# Mutating an antibody Fv against a Cellulomonas YCII-related protein

The target is a YCII-related domain-containing protein from Cellulomonas: MSTTTTWTVLLYGDEASWKALDGPALEALDASHRTFVARCAADGHEILASEQLEYAATARVVRRSAGRPAAPTDGPFAETAEQLGGFYLVRTADGVALAQLVAEVLTEDADIRPSVDHSA

The starting binder is an antibody Fv: VH: EVQLVESGGGLVQPDGSLRLSCAVSGYDSSFLLNMNWIRQTPGKGLEWVASVKSNGEKYYNPSVKGRITISRDGSKNTFYLQMNSLRAEDTAVYYCAKLIFSFYYNFFDVWGQGTLVTVSS VL: DIQLTQSPSSLSASVGDRVTITCRASKSVNKYDINQLNWYQQKPGRAPKLLIYAADKLWSGVPSRFSGSGSGTDFTLTISSLQPEDFATYYCQQGYSGLWTFGQGTKVEIK

In silico complex, binder last:
Amino acid sequence: MSTTTTWTVLLYGDEASWKALDGPALEALDASHRTFVARCAADGHEILASEQLEYAATARVVRRSAGRPAAPTDGPFAETAEQLGGFYLVRTADGVALAQLVAEVLTEDADIRPSVDHSA
Amino acid sequence: EVQLVESGGGLVQPDGSLRLSCAVSGYDSSFLLNMNWIRQTPGKGLEWVASVKSNGEKYYNPSVKGRITISRDGSKNTFYLQMNSLRAEDTAVYYCAKLIFSFYYNFFDVWGQGTLVTVSS
Amino acid sequence: DIQLTQSPSSLSASVGDRVTITCRASKSVNKYDINQLNWYQQKPGRAPKLLIYAADKLWSGVPSRFSGSGSGTDFTLTISSLQPEDFATYYCQQGYSGLWTFGQGTKVEIK
């Protein structure tokens, strides 16, 4: 009937703002993710995997210069306030609906992209 | 609204085996939960026993390593603690507990009621 | 492995008293400016309930008479005016290492 594709939902935020959450705000953040999971199940979006990442400063960063790798360094990789905080890997027939659900329910910024289609 | 209910406790002889279950309700899938078993001995404090993270990684307290296995069923709504070669010091109330779904904080926001395991001859 | 040592092991106090419980970690539990030290209340026959997270942050629904303080290795839970329903055992827990550990507990008895 409908073709499913795997989408990666990359979640971003300002680490200083996340550190500043009080108890009610932290509970609301947790509840938003519970609601997202429940809505995915109800709407036919299959969550395949998820992860929460440590602070960006804990990362090991490898960069290329003139096609050659530099020695690994500590994070952050991104030199902006927004840092990658986690992800969902989602199989769905409707990535547009998935993105609308993320916007409706979650509070993080998100980059939502389909996996490369190797069939054609 | 997430609820955890343990079962499978009881009386067991030393060197025996027992499997505890933790049923999760109020969630459609336990896949995204970081689930833990925490035990409490009579008159003593709380001791973390085992974890299974959302990514499937499993961790064990060294005091029980090799004797205890945490697992998750295929439906992802039930967790198990398989306990083998039981000793008197394993006598405790066993709780399942959920780690908060958060990027930066590590605390247990939902606990079950506990199930008692008694190891005696 | 991070050991948490609570003091005192038990105490008796009257309704209205200020109660202070300490927790000392064997190493710093500060991770990137967050003190990963949490406090729980456990009443007889019940599972623990979270009171304080990240050393000094009040969890949702917890009465404001509970407060936490400290950093690094030394932490304090304070009950500003003890109520009859505060009869319980209190535990600290570190959230720094994935091998989670708890303090041995502090039993608070009313009267």

The site spans a largely helical stretch of the target from Trp18 to Val37, a strand and loop from Ile47 to Tyr55, and nearby Gly85, Tyr88 and Glu108. CDR-H3 sits in the middle, flanked by other VH and VL loops.

Binder residues are marked VH or VL and numbered sequentially along each chain; all others are the target's. Every structure and outcome here comes from computational prediction, not measurement.

## VH Tyr104 to Lys

Compared with the starting design, does the VH Tyr104 to Lys mutant bind better? No, predicted binding declines. In CDR-H3, the tyrosine hydrogen-bonds to Glu15 and rests against Trp18 and Tyr55. The mutant cannot be placed reliably on the target, so the cause is uncertain. The starting design remains the current lead.

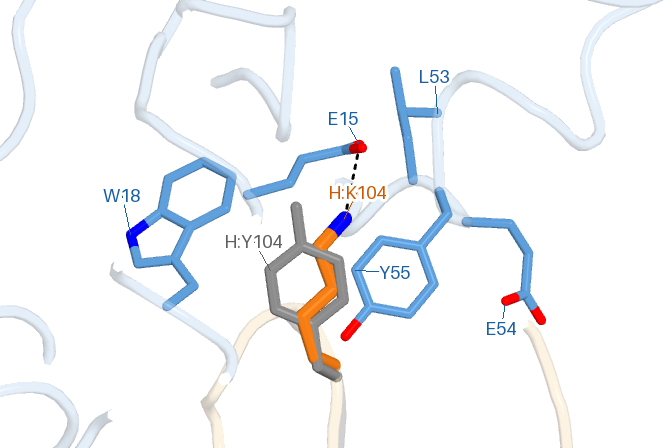
VH Tyr104 to Lys, with the old side chain gray, the new one orange and target residues, including Glu15, Trp18 and Tyr55, blue. Throughout, dashed lines are the polar contacts of just the one model drawn; the text goes by what most predictions agree on, which may be fewer bonds.

## VH Tyr27 to His

Is VH Tyr27 to His likely to strengthen binding? No, it is predicted to be neutral. This CDR-H1 tyrosine lies against Arg34, which the smaller histidine only grazes, suggesting that the contact contributes little. The mutation is dropped.

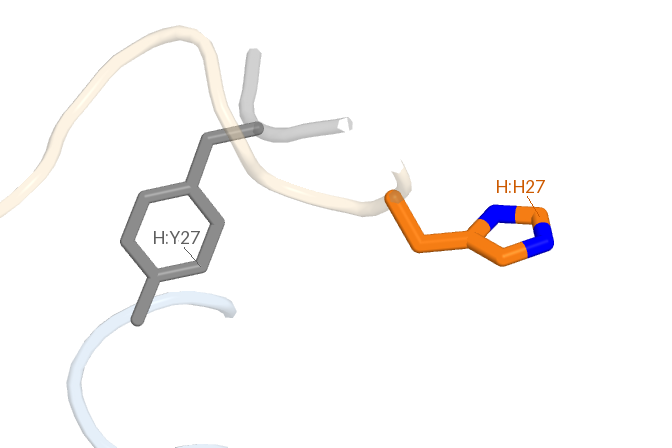
VH Tyr27 to His, with the old binder overlaid on the new pose and no target residue near enough to draw.

## VL Leu58 to Phe

Could VL Leu58 to Phe boost affinity? No, modelled binding stays level. The CDR-L2 leucine brushes Gly23. Phenylalanine hydrogen-bonds to it backbone to backbone, making no use of the ring, while VL Ser60 loses its packing against Glu27. Leucine stays.

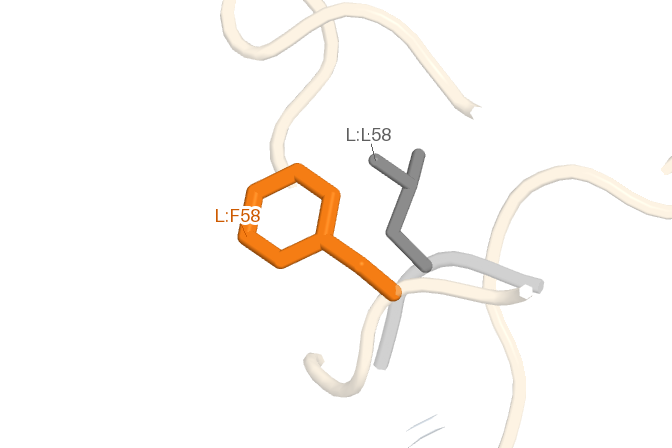
VL Leu58 to Phe, with no target residue close enough to show.

## VH Leu32 to Arg and VH Ser54 to Asp

Does combining VH Leu32 to Arg with VH Ser54 to Asp improve on the current lead? No, predicted binding is on a par. In CDR-H1, arginine keeps leucine's contacts with Val37 and Ile47 but loses Tyr88. In CDR-H2, aspartate turns a faint contact with Ser50 into a hydrogen bond. VH Ser29 also gains contact with Ala38, and VH Leu33 with Arg34. Gains and losses may cancel, and neither mutation is kept.

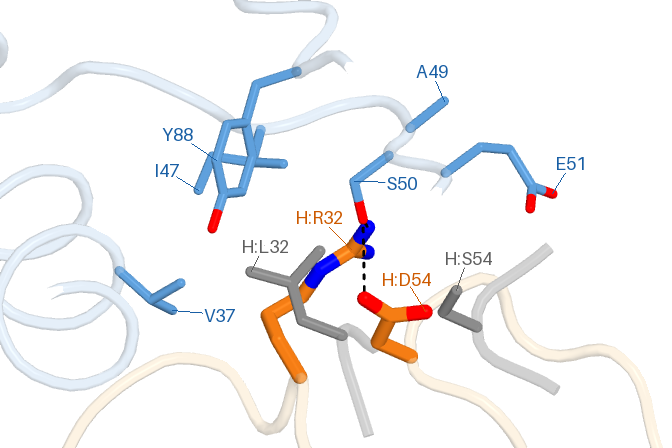
VH Leu32 to Arg and VH Ser54 to Asp, near target Val37, Ile47, Ser50 and Tyr88.

## VH Phe107 to Leu and VL Leu58 to Lys

Are VH Phe107 to Leu and VL Leu58 to Lys likely to tighten binding? No, the computed effect is about neutral. Replacing the CDR-H3 ring loosens packing against Leu26, while the VL lysine, like its predecessor, only skims Gly23. VL Ser60 again loses packing against Glu27. These contacts appear forgiving, and the current lead stands.

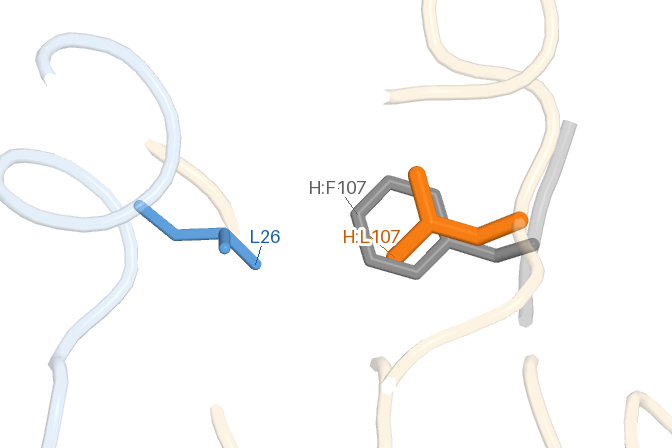
VH Phe107 to Leu, beside target Leu26.

## VH Leu33 to Tyr and VH Asp109 to Asn

Could VH Leu33 to Tyr with VH Asp109 to Asn raise affinity? Yes, the pair is predicted to boost binding. The CDR-H3 aspartate sits near Asp30, which is also negative. Asparagine is similar in shape but neutral, and hydrogen-bonds to it. In CDR-H1, tyrosine reaches Arg34, where leucine has no lasting contact. Relief of repulsion is a plausible explanation, but either mutation could be responsible. Both enter the current lead.

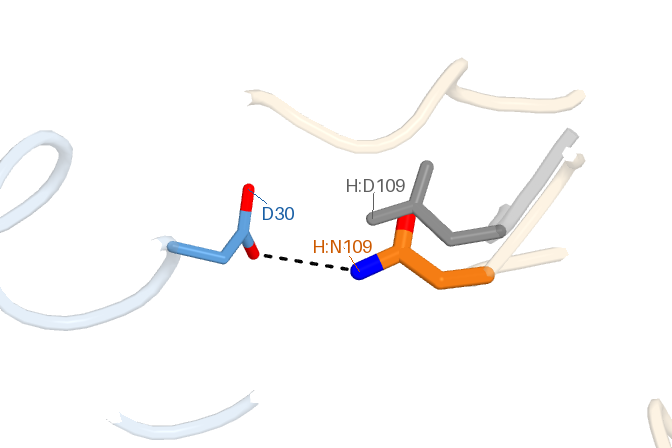
VH Asp109 to Asn, beside target Asp30.

## VH Phe103 to Tyr

Against the current lead, does VH Phe103 to Tyr bind better? Yes, predicted binding improves. Either ring at this CDR-H3 position nestles among Trp18, Leu29, Gly85 and Glu108, but tyrosine adds a hydrogen bond to Glu108. A hydroxyl suits a carboxylate partner, and apparently outweighs the packing lost between VH Phe107 and Leu26 and between VL Ser60 and Glu27. The tyrosine is kept.

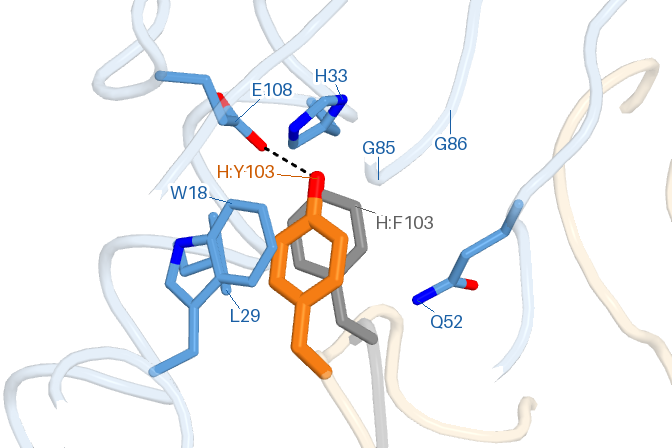
VH Phe103 to Tyr, among target Trp18, Leu29, Gly85 and Glu108.

## VH Tyr33 to Phe and VH Tyr103 to Met

Are VH Tyr33 to Phe and VH Tyr103 to Met likely to strengthen binding? No, they are predicted to weaken it greatly. VH Phe33 still leans on Arg34. VH Met103 touches Trp18 and Glu54 but gives up Leu29, Gly85 and Glu108, hydrogen bond included. A flexible chain probably fills this space poorly, although that change is not tested alone. Contacts gained elsewhere do not compensate, and both mutations are discarded.

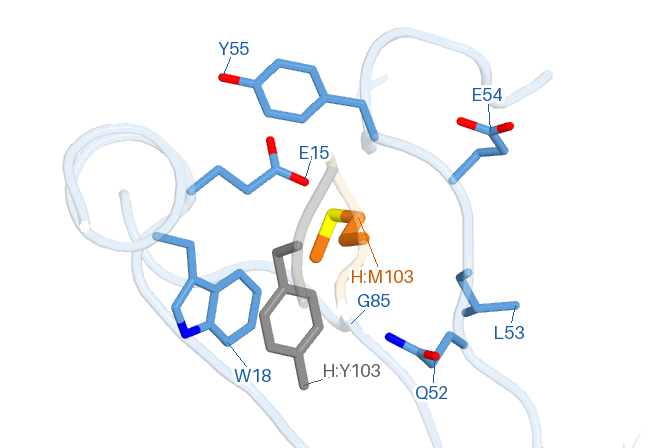
VH Tyr103 to Met, near target Trp18, Glu54 and Gly85.

## VH Phe101 to Arg and VH Tyr105 to Ser

Could VH Phe101 to Arg with VH Tyr105 to Ser boost affinity? No, modelled binding falls sharply. VH Phe101 lies against Asp30, His33 and Gln52. VH Tyr105 covers Lys19 and Leu26 and hydrogen-bonds to the Lys19 backbone. Losing both CDR-H3 rings plausibly removes central packing, but the mutant has no dependable pose to confirm this. Neither mutation is kept.

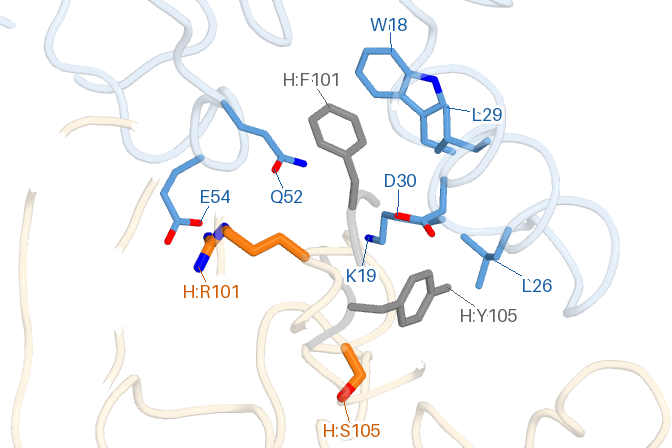
VH Phe101 to Arg and VH Tyr105 to Ser, overlaid on the earlier pose near target Lys19, Leu26, Asp30 and Gln52.

## VH Lys58 to Thr

Does VH Lys58 to Thr improve on the current lead? No, predicted binding is much the same. Neither side chain at this CDR-H2 position engages the target consistently, and lysine is retained.

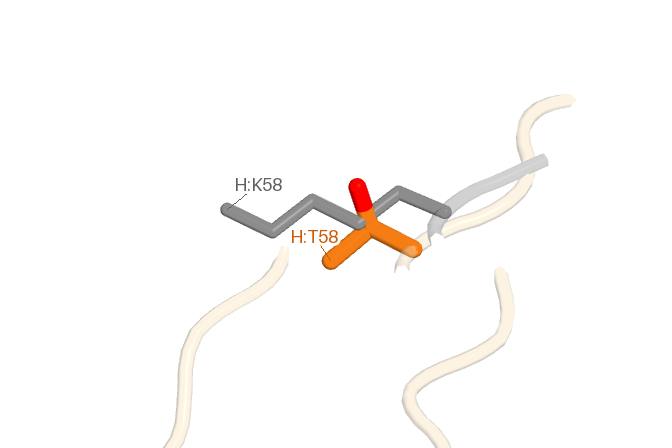
VH Lys58 to Thr, with no target residue within drawing range.

## VL Tyr32 to Phe

Is VL Tyr32 to Phe likely to strengthen binding? Yes, that is the prediction. Both CDR-L1 residues touch Tyr55 and make a backbone hydrogen bond to Lys19. Without the hydroxyl, the ring trades Thr58 for packing against Glu15 and Lys19. Meanwhile, VH Leu32 loses Val37 and Ile47, and VH Tyr33 loses Arg34, so the contacts do not clearly explain the gain. Phenylalanine joins the current lead.

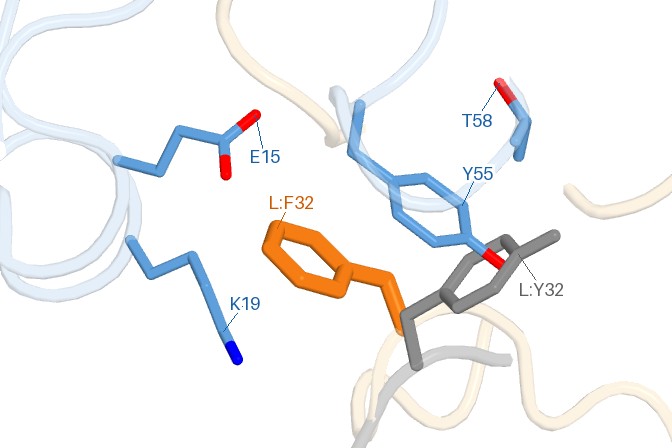
VL Tyr32 to Phe, with target Glu15, Lys19, Tyr55 and Thr58.

## VH Phe31 to Tyr, VH Glu57 to Ala, VH Tyr103 to Phe and VL Phe32 to Tyr

Could VH Phe31 to Tyr, VH Glu57 to Ala, VH Tyr103 to Phe and VL Phe32 to Tyr together raise affinity? No, computed binding drops steeply. The CDR-H1 ring shifts from Val37 to Ile47, and alanine removes a CDR-H2 negative charge near Glu51. The other two mutations undo earlier gains, deleting the hydrogen bond to Glu108 and returning the VL ring toward Thr58. Those reversals probably dominate, despite added CDR-H1 packing. All four are dropped.

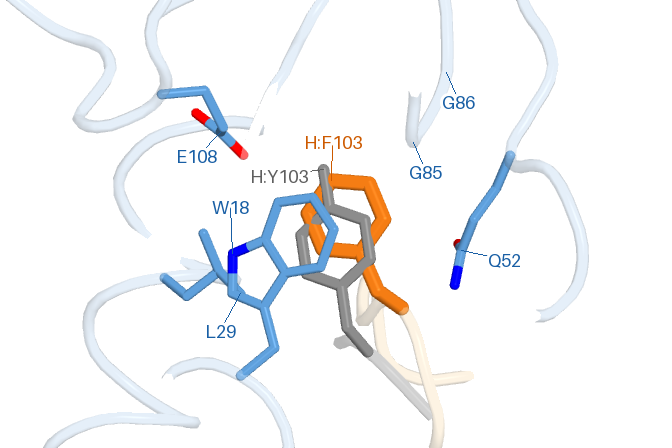
VH Tyr103 to Phe, among target Trp18, Leu29, Gly85 and Glu108.

## VH Tyr27 to Trp, VH Ser29 to Ile, VH Leu99 to Glu and VH Tyr104 to Gly

Does a mutant with VH Tyr27 to Trp, VH Ser29 to Ile, VH Leu99 to Glu and VH Tyr104 to Gly outdo the current lead? Yes, predicted binding improves. VH Tyr27 by now has no stable contact, whereas the larger tryptophan spans Asp30, His33 and Arg34 on the helix. VH positions 29 and 99 make no steady contact before or after.

Glycine gives up Glu15 and Trp18 and scarcely reaches Tyr55, but neighbouring VH Tyr103 gains a backbone hydrogen bond to Tyr55, and VH Ser102 meets Leu26. Glycine may let the loop settle in a way lysine does not. VH Ser54 loses a hydrogen bond to Ser50, while VH Glu57 no longer sits near the like-charged Glu51. No single mutation can take the credit, and all four are kept.

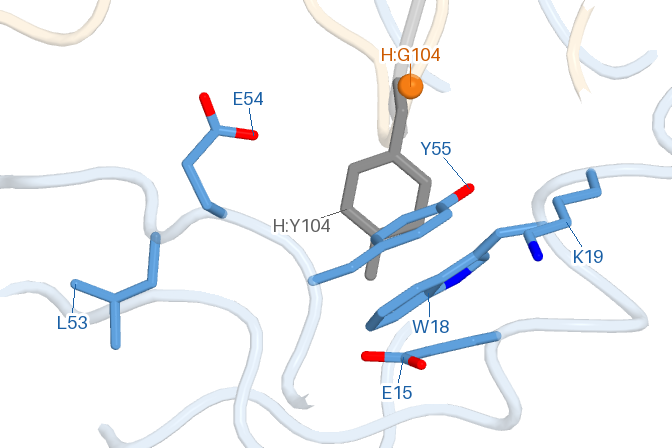
VH Tyr104 to Gly, near target Glu15, Trp18 and Tyr55.

## VH Trp27 to Tyr and VH Tyr103 to Phe

Are VH Trp27 to Tyr and VH Tyr103 to Phe likely to strengthen binding? No, they are expected to weaken it. VH Tyr27 retains only Arg34, and VH Phe103 keeps its packing but cannot hydrogen-bond to Glu108. Either loss may matter, and new bonds from VH Tyr33 to the Asp30 and Arg34 backbones do not make up the difference. The current lead is unchanged.

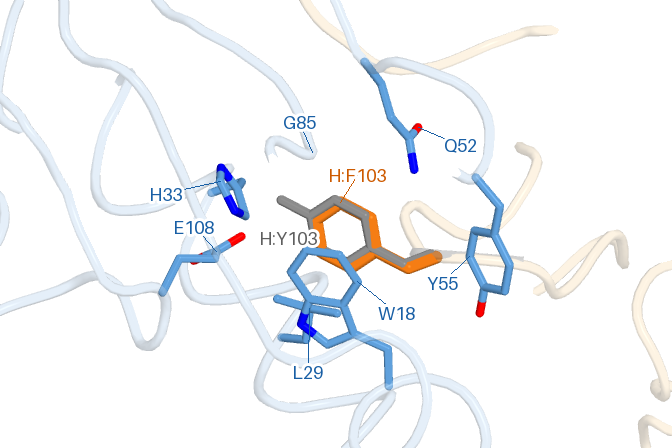
VH Tyr103 to Phe, with target Trp18, Leu29, Tyr55 and Glu108.

## The resulting design

The best design overall is: VH: EVQLVESGGGLVQPDGSLRLSCAVSGWDISFLYNMNWIRQTPGKGLEWVASVKSNGEKYYNPSVKGRITISRDGSKNTFYLQMNSLRAEDTAVYYCAKEIFSYGYNFFNVWGQGTLVTVSS VL: DIQLTQSPSSLSASVGDRVTITCRASKSVNKFDINQLNWYQQKPGRAPKLLIYAADKLWSGVPSRFSGSGSGTDFTLTISSLQPEDFATYYCQQGYSGLWTFGQGTKVEIK

It carries VH Trp27, Ile29, Tyr33, Glu99, Tyr103, Gly104 and Asn109, plus VL Phe32. Its interface is modelled with confidence, and its predicted binding is far better than the starting design's.

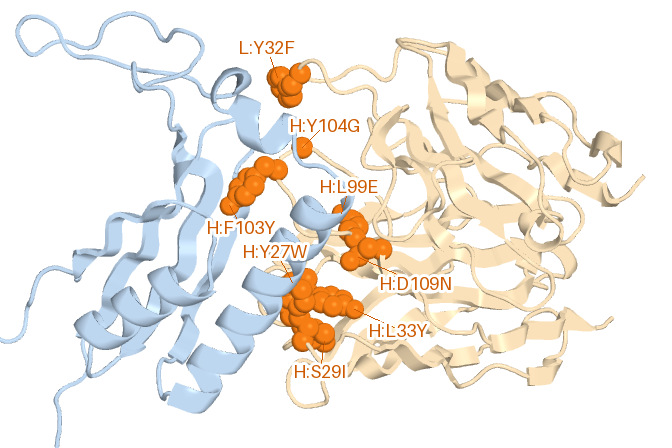
The whole complex, with the target pale blue, the binder pale orange and side chains that differ from the start as orange spheres.

## What does this target want from a binder?

The predictions favor an aromatic CDR-H3 core: VH Phe101, VH Tyr105 and especially VH Tyr103, which both packs and hydrogen-bonds to Glu108. They also favor phenylalanine over tyrosine at VL 32, beside Tyr55. Near Asp30, they point to a neutral hydrogen-bond donor at VH 109 alongside the VH Lys98 salt bridge, and to a broad ring at VH 27. Those two choices, like VH Tyr33 and VH Gly104, are supported only in combinations. VL Tyr53 and VL Trp59 cover Gly23 and Leu26 but remain untested.

The predictions argue against removing the ring or hydroxyl at VH 103, replacing the VH 101 and 105 rings together, putting lysine at VH 104 and, probably, placing an acid beside Asp30.